Researcher: The target is an EthD domain-containing protein from Pleosporineae, with this sequence: MTISVIILYTRRADISPAEFRRYIEEVHVPIQKSVMGEYFPLSFSRKYVSRVDSGAGDRLGAPYASRKHGDPASPVVLVGSPDQLGWDMMGEMIFRDELHLQQCYAAINSLKGQQMKDDEENFSETHQLKVVLMSESTAA

The starting minibinder is: SEEYAQAFRDQAEIEDEADELEERVPSMTREELEELKRELEEKAKDAGENEKRRYGELLRVVKRGLRRLEAEAQ

Predicted starting complex, target first:
């Protein structure tokens, strides 16, 4: 039975959403691959919160996401307050089993893995980092 | 396995120490943070792997604290 783990990064206030995404995809993910090596997840999907300046909020009629009134870098939140979201990227990592997850975690926390943790300081508020083990998925 | 489970527990202890430091950082002056940074950097030079990982976690906390103070000064 595969294991799903969610990682949530919060963007540093001093970088734009576009740079946050570019940095993760072009710089950080290659470091993650190098550090994790053979223990890299079977898959690692990454989803980035849509921003007001994309226009999606206006097209959907979302009250807090109008380009006319909002900070262009604010998240498009359909229900709830943008202030309460707390993260800017949701990643889902899929592992073969618990051993694979444990092996990956050990690689991340090894001496070699320190470079990955140092690199996280370049794009994220690491004190807000969340890594969460998910229960078995269900579907509608 | 048990060796990997021990690695989880070892890292959790380091992270607990880092969390305690993170709680103290808002009350520390720039001078205190710079001194702690220098101390941790010096200790890390000769440390074994486990201690290097520990000092790495603590250094990241201190550096975030210094970054916050710099941002507040602007």
């Amino acid at each position: 039975m595969t294991i799903s783990v969610i990682i949530l990064y919060t963007r540093r206030a001093d970088i734009s959403p576009a740079e946050f995404r570019r940095y993760i995809e072009e710089v950080h993910v290659p470091i993650q691959k190098s550090v994790m090596g053979e223990y890299f997840p079977l898959s690692f999907s990454r989803k980035y919160v849509s921003r007001v300046d994309s226009g999606a909020g206006d097209r959907l009629g979302a009250p807090y996401a109008s380009r006319k009134h909002g900070d262009p870098a604010s998240p498009v939140v359909l229900v709830g307050s943008p202030d309460q979201l707390g993260w800017d990227m949701m990643g889902e990592m899929i592992f073969r089993d618990e051993l694979h997850l444990q092996q990956c975690y050990a690689a991340i926390n090894s001496l070699k893995g320190q470079q990955m943790k140092d690199d996280e300081e370049n794009f994220s508020e690491t004190h807000q980092l969340k890594v969460v083990l998910m229960s078995e998925s269900t579907a509608a | 396995s048990e060796e990997y489970a021990q690695a989880f527990r070892d890292q959790a202890e380091i992270e607990d120490e880092a969390d305690e430091l993170e709680e103290r950082v808002p009350s520390m002056t720039r001078e205190e943070l710079e001194e702690l940074k220098r101390e941790l950097e010096e200790k890390a030079k000769d440390a074994g792997e486990n201690e290097k990982r520990r000092y790495g976690e603590l250094l990241r906390v201190v550096k975030r604290g210094l970054r916050r103070l710099e941002a507040e000064a602007q």

Modeller: All structures and binding effects here are computed predictions, not experimental measurements.

Researcher: Binder Q11, in helix 1, rests against target Y105 and N109, and binder K52, in helix 3, against target L111. I only have budget for improvements. Does Q11Y/K52F qualify?

Modeller: It doesn't; predicted binding goes down. Y11 keeps target N109 and hydrogen-bonds to K117 but leaves Y105. F52 touches target L111 and Q114, while binder R53 loses target S110. The new contacts may not repay the cost of fitting in bulky rings.

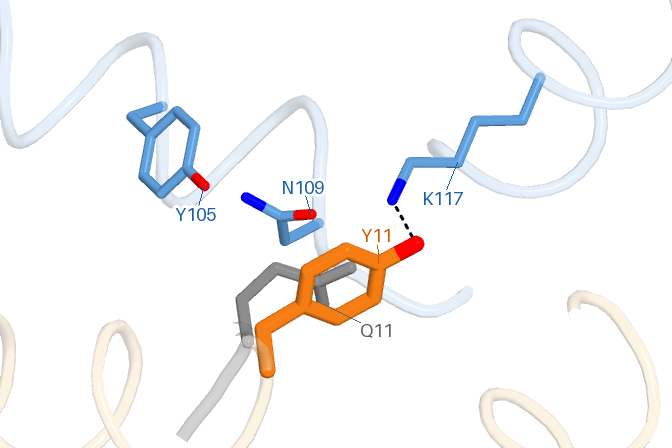
Q11Y with target Y105, N109 and K117, showing the old side chain in gray, the new one in orange and target residues in blue. Throughout, dashed lines are the polar contacts of just the one model drawn; the discussion ignores those that don't recur across predictions.

Researcher: Would you expect Q11H/R53L to help? Besides Q11, it changes a helix 3 arginine lying against target S110 and Q114.

Modeller: No, predicted engagement seems unaffected, so the starting design stays. H11 hydrogen-bonds to target N109 and K117, and L53 touches target S110, L111 and Q114. These gains may offset position 11 losing target Y105.

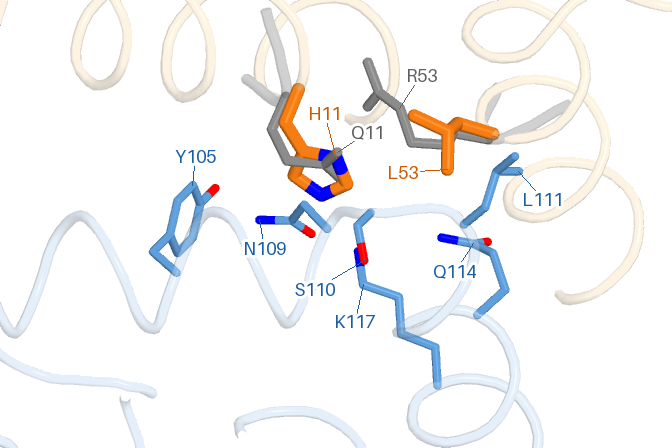
Q11H/R53L with target Y105, N109, S110, L111, Q114 and K117.

Researcher: In binder helix 1, Y4 touches target L99, Q102, Q103 and A106, and F8 touches target Q102 and Y105. Is the binder worse after Y4R/F8A?

Modeller: Yes, it is predicted to bind far worse, with no reliable placement on the target. Swapping both rings for a charge and a methyl group probably strips away useful nonpolar surface.

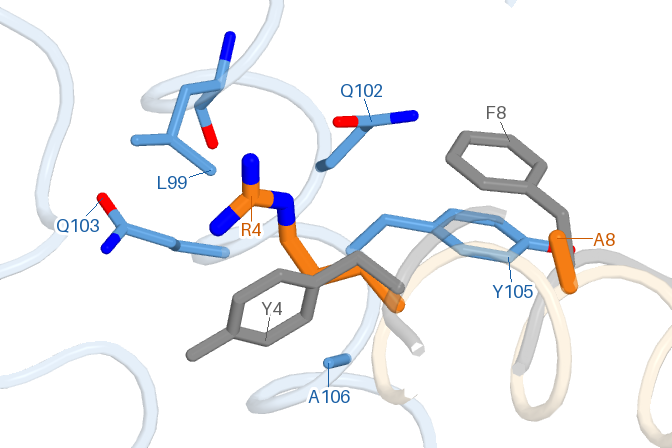
Y4R/F8A laid onto the earlier design's pose, with target L99, Q102, Q103, Y105 and A106.

Researcher: Binder E22, in helix 1, grazes target H127, and binder E49, in helix 3, meets target L111. Up, down, or flat after E22H/E49D?

Modeller: Up, in the prediction, making this the best design so far. H22 sits against target H127, and D49 keeps target L111. A ring may fit the target's histidine better than glutamate does, though either mutation could contribute.

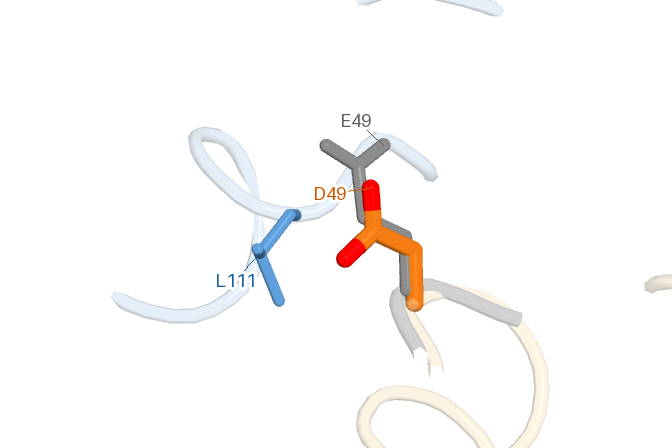
E49D with target L111.

Researcher: Now E22H/E49D is the base. Binder S1, at the chain's start, grazes target Q102. Binder R60, in helix 3, hydrogen-bonds to target Q114, forms a salt bridge with D118 and lies along E121 and the similarly charged K117. Does S1F/R60M earn a place in my budget?

Modeller: It doesn't; predicted binding falls sharply, and the bound arrangement is uncertain. Methionine cannot reproduce arginine's polar bonds, a plausible cause, although S1F may contribute.

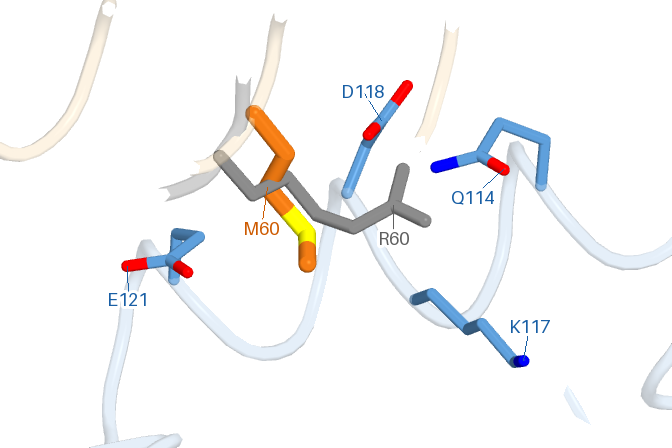
R60M with target Q114, K117, D118 and E121.

Researcher: Should K52R/R60K help? It keeps the binder's positive charges beside target L111 and D118.

Modeller: No, it should greatly hinder engagement, and no dependable complex is predicted. Charge alone may be insufficient at position 60, since lysine lacks arginine's broad hydrogen-bonding head, but K52R could also be responsible.

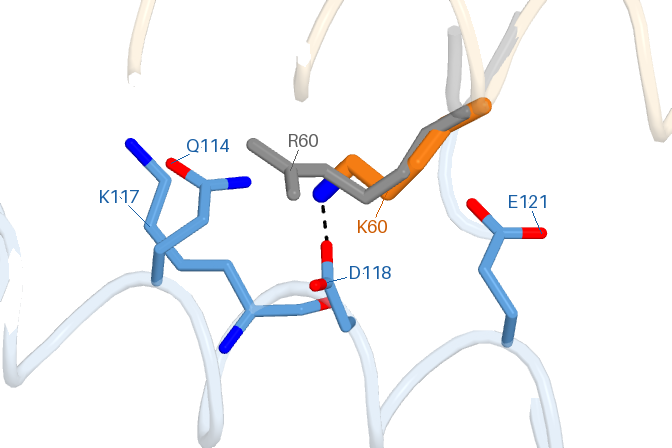
R60K with target Q114, K117, D118 and E121.

Researcher: Binder R67, in helix 3, lies against target R12 despite their like charges, and binder Q11 still meets target Y105 and N109. Does Q11R/R67Q make a worse binder?

Modeller: Yes, far worse in the prediction, with no trustworthy pose. Removing an apparent repulsion is not enough here. Arginine at position 11 might introduce another, near target K117.

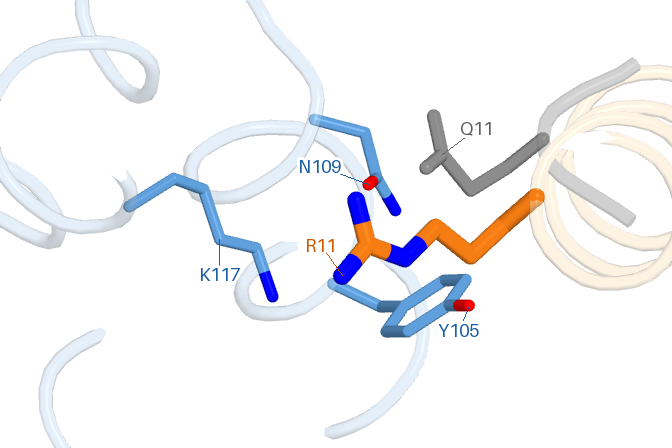
Q11R with target Y105, N109 and K117.

Researcher: Q11G/E57N changes that same glutamine and a helix 3 glutamate that forms a salt bridge with target K117. Up, down, or flat?

Modeller: Predicted binding is far down. G11 makes no lasting contact, and N57 only brushes target Q114. Binder R53 gains packing against target N109, while binder R64 loses its packing against target E121. Glycine removes a contacting side chain and may also loosen helix 1.

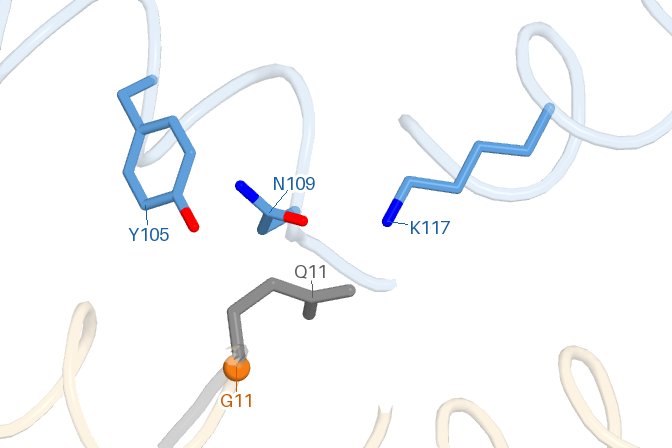
Q11G with target Y105, N109 and K117.

Researcher: In the best design so far, R53 hydrogen-bonds to the backbone of target N109 and touches S110 and Q114, while binder R60 pairs with target D118. Does R53N/R60Q qualify as an improvement?

Modeller: It doesn't; expected binding drops steeply, and the binder has no clear placement. Shorter, neutral amides probably cannot replace the arginines' reach and charge, though their separate effects are unknown.

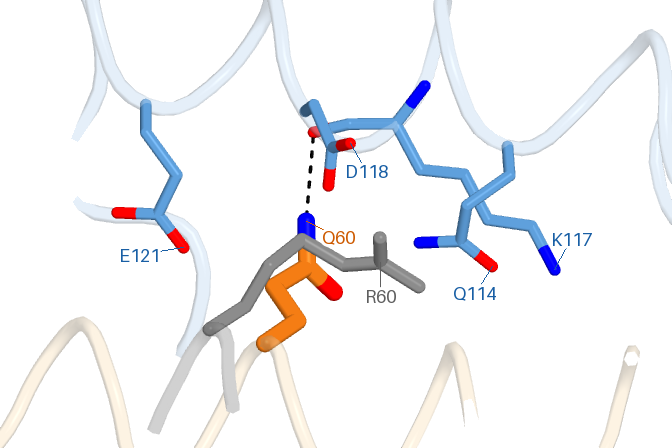
R60Q with target Q114, K117, D118 and E121.

Researcher: Binder F8 meets target Q102 and Y105, and binder D49 meets target L111. Would you expect F8Y/D49E to help?

Modeller: No, modelled engagement is about the same, and neither mutation is kept. Y8 retains only target Y105, which binder Q11 loses, and E49 still touches target L111. Both positions seem to tolerate similar side chains, unless the effects cancel.

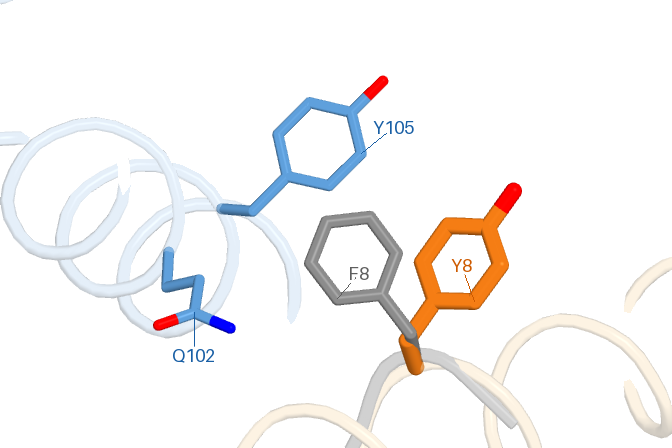
F8Y with target Q102 and Y105.

Researcher: Binder R64, in helix 3, forms a salt bridge with target E121 and a hydrogen bond with T126. Binder R67 adjoins target R12. Is R64A/R67A worse than the best design so far?

Modeller: Yes, predicted binding is much worse, and the interface is unresolved. Alanine can make neither of R64's polar bonds, a likely cost, and shortening R67 may add to it.

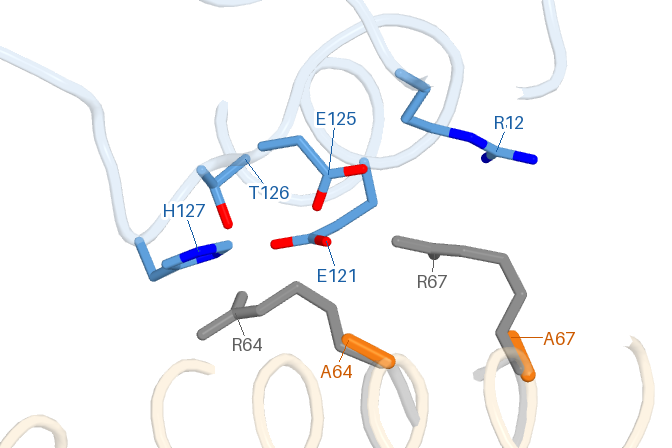
R64A/R67A laid onto the earlier design's pose, with target R12, E121, E125, T126 and H127.

Researcher: Binder H22 and K52 touch target H127 and L111, respectively. Is binding up, down, or flat after H22Y/K52D?

Modeller: Down by a large margin, as computed. Yet Y22 keeps target H127 and adds a hydrogen bond to it, and D52 still meets target L111, so the contacts don't explain the drop. Aspartate's poor fit in helices might matter.

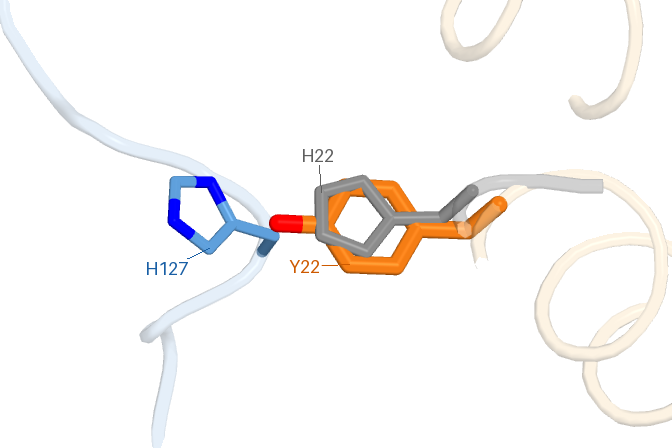
H22Y with target H127.

Researcher: Binder E15, in helix 1, skims target Y105 and K117, and binder H22 rests on target H127. Is E15F/H22S worth my budget?

Modeller: No, predicted binding goes down. F15 only grazes target Y105, N109 and K117, and S22 has no persistent partner. The design seems to give up the histidine contact for little in return.

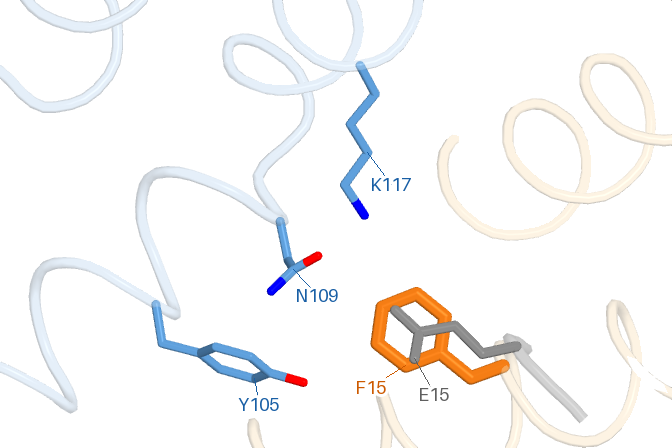
E15F with target Y105, N109 and K117.

Researcher: Would K52R/R67M help, changing the binder residues against target L111 and R12?

Modeller: No, it is predicted to hinder engagement severely. R52 keeps target L111, while M67 hardly reaches target R12. R67's contact may be worth more than its repulsion costs. However, K52R also appears in the poorly faring K52R/R60K, so it remains a suspect.

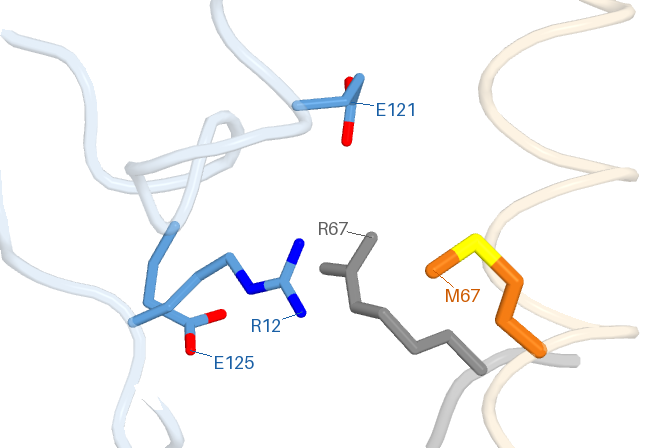
R67M with target R12, E121 and E125.

Researcher: Y4F/H22K alters the binder's ring against target L99, Q102, Q103 and A106, and its histidine against target H127. Does it bind worse?

Modeller: Yes, far worse by prediction. F4 keeps the same neighbours, but K22 loses steady contact, and binder Q11 leaves target Y105. Losing the histidine is a plausible cause, though the missing tyrosine hydroxyl cannot be excluded.

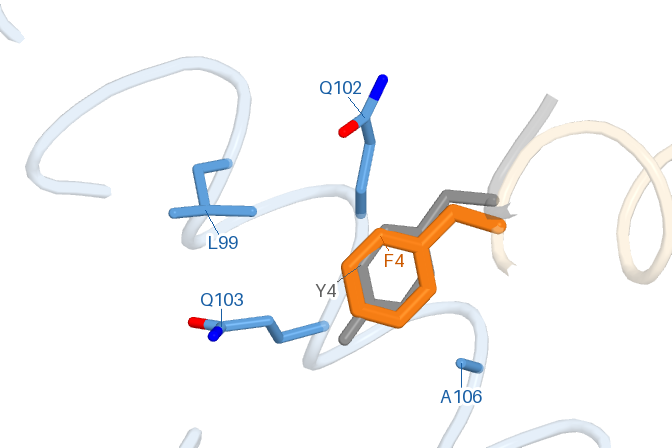
Y4F with target L99, Q102, Q103 and A106.

Researcher: Binder S1 brushes target Q102, and binder F8 contacts target Q102 and Y105. Up, down, or flat for S1R/F8L?

Modeller: Down, according to the prediction. R1 finds no stable partner, and L8 keeps only target Y105, which binder Q11 loses. The tolerated F8Y/D49E has similar losses, so the difference may lie in the missing aromatic ring or in the new arginine.

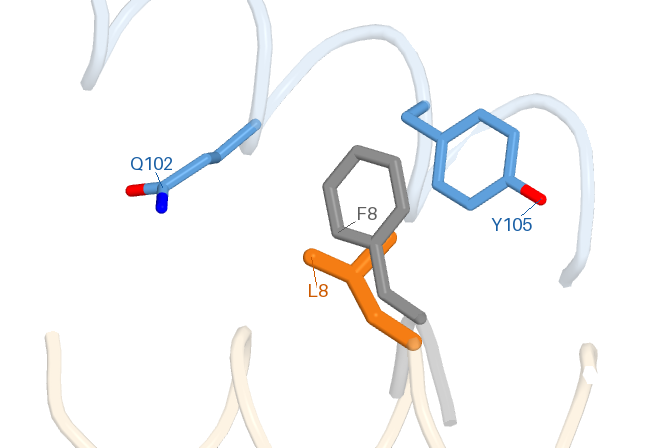
F8L with target Q102 and Y105.

Researcher: Binder E57 pairs with target K117, and binder R67 leans on target R12. Does E57I/R67G make the budget?

Modeller: It doesn't; computed binding falls a long way, with no credible pose to inspect. Glycine removes the side chain meeting target R12 and may weaken helix 3, while isoleucine's share is unclear.

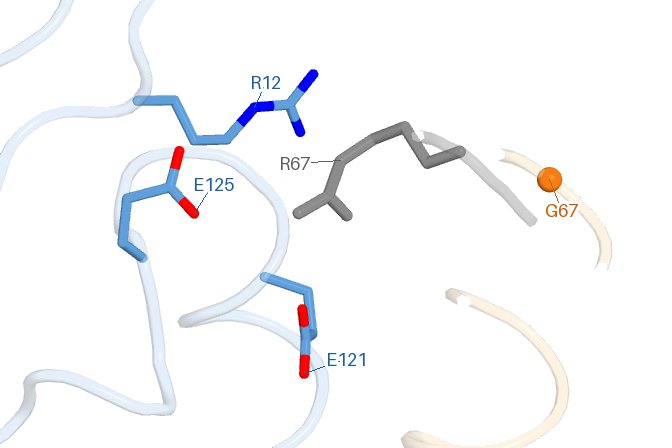
R67G with target R12, E121 and E125.

Researcher: In binder helix 3, G56 scarcely reaches target Q114, and R68 has no consistent target contact. Would you expect G56A/R68K to help?

Modeller: Yes, it is predicted to help, and it becomes the best design so far. A56 nestles against target Q114, and K68 forms a salt bridge with target E125. Binder R64 loses packing against target E121 but keeps the salt bridge. Alanine may fill a small gap and steady the helix while lysine adds attraction, but neither can take sole credit.

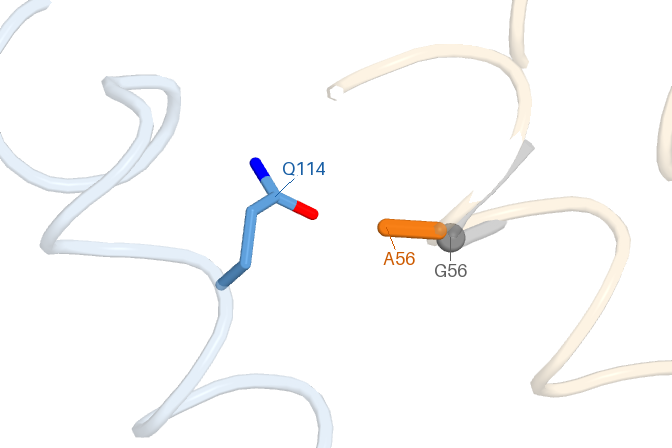
G56A with target Q114.

Researcher: On that new base, binder Y4 still covers target L99, Q102, Q103 and A106, and binder E57 pairs with target K117. Is the binder worse after Y4L/E57A?

Modeller: No, it is predicted to bind about the same, so the base stays. L4 touches only target Q102, which binder F8 regains, and A57 skims target Q114. Binder R60's charge is no longer close to target K117, which may offset the lost salt bridge.

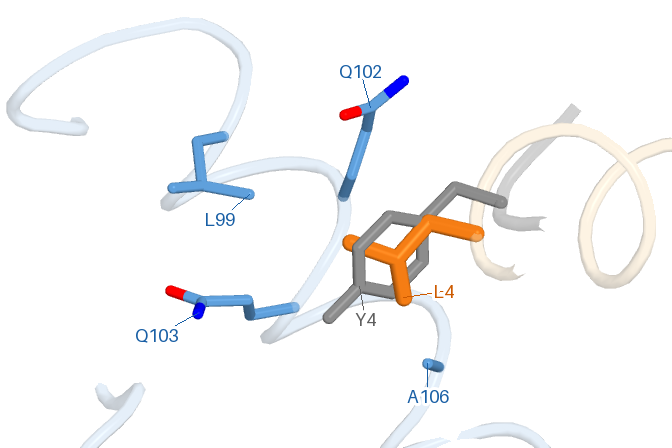
Y4L with target L99, Q102, Q103 and A106.

Researcher: Which design is best overall?

Modeller: The one carrying E22H/E49D/G56A/R68K. It is predicted to bind far better than the start, with a confidently modelled interface. Its sequence is: SEEYAQAFRDQAEIEDEADELHERVPSMTREELEELKRELEEKAKDAGDNEKRRYAELLRVVKRGLRKLEAEAQ

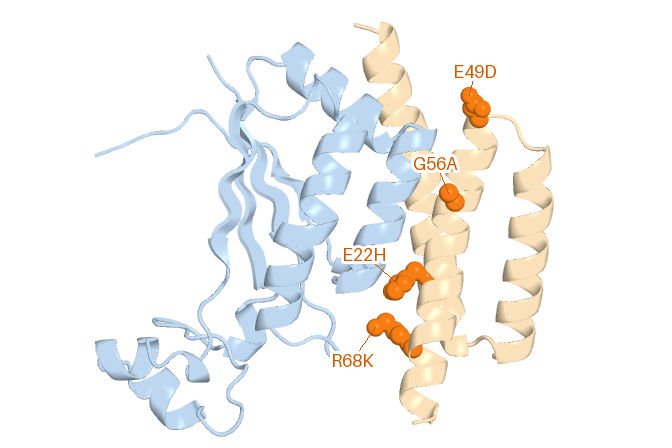
The whole final complex, with the target in pale blue, the binder in pale orange and the E22H/E49D/G56A/R68K side chains as orange spheres.

Researcher: What does this target want from a binder?

Modeller: The mutations come in pairs, so preferences at single positions are inferences. On helix 3, the predictions favor positive side chains facing the target's acidic stretch: binder R60, R64 and K68 against target D118, E121 and E125, respectively. They also favor a small alanine at 56 against target Q114, and keeping binder K52 beside target L111 and binder R67 beside target R12.

On helix 1, they favor a sizeable hydrophobic residue at 4, an aromatic ring at 8 against target Y105, glutamine or histidine at 11 against target N109, and histidine at 22 against target H127. There is some latitude: either acidic residue at 49, leucine at 4 or 53, and alanine at 57 all appear in designs with little predicted change.

The predictions argue against removing the rings at 4 and 8 together, putting glycine into the contacting helices, or replacing binder H22, K52, R60, R64 or R67, even when a swap preserves charge or seems to relieve a repulsion.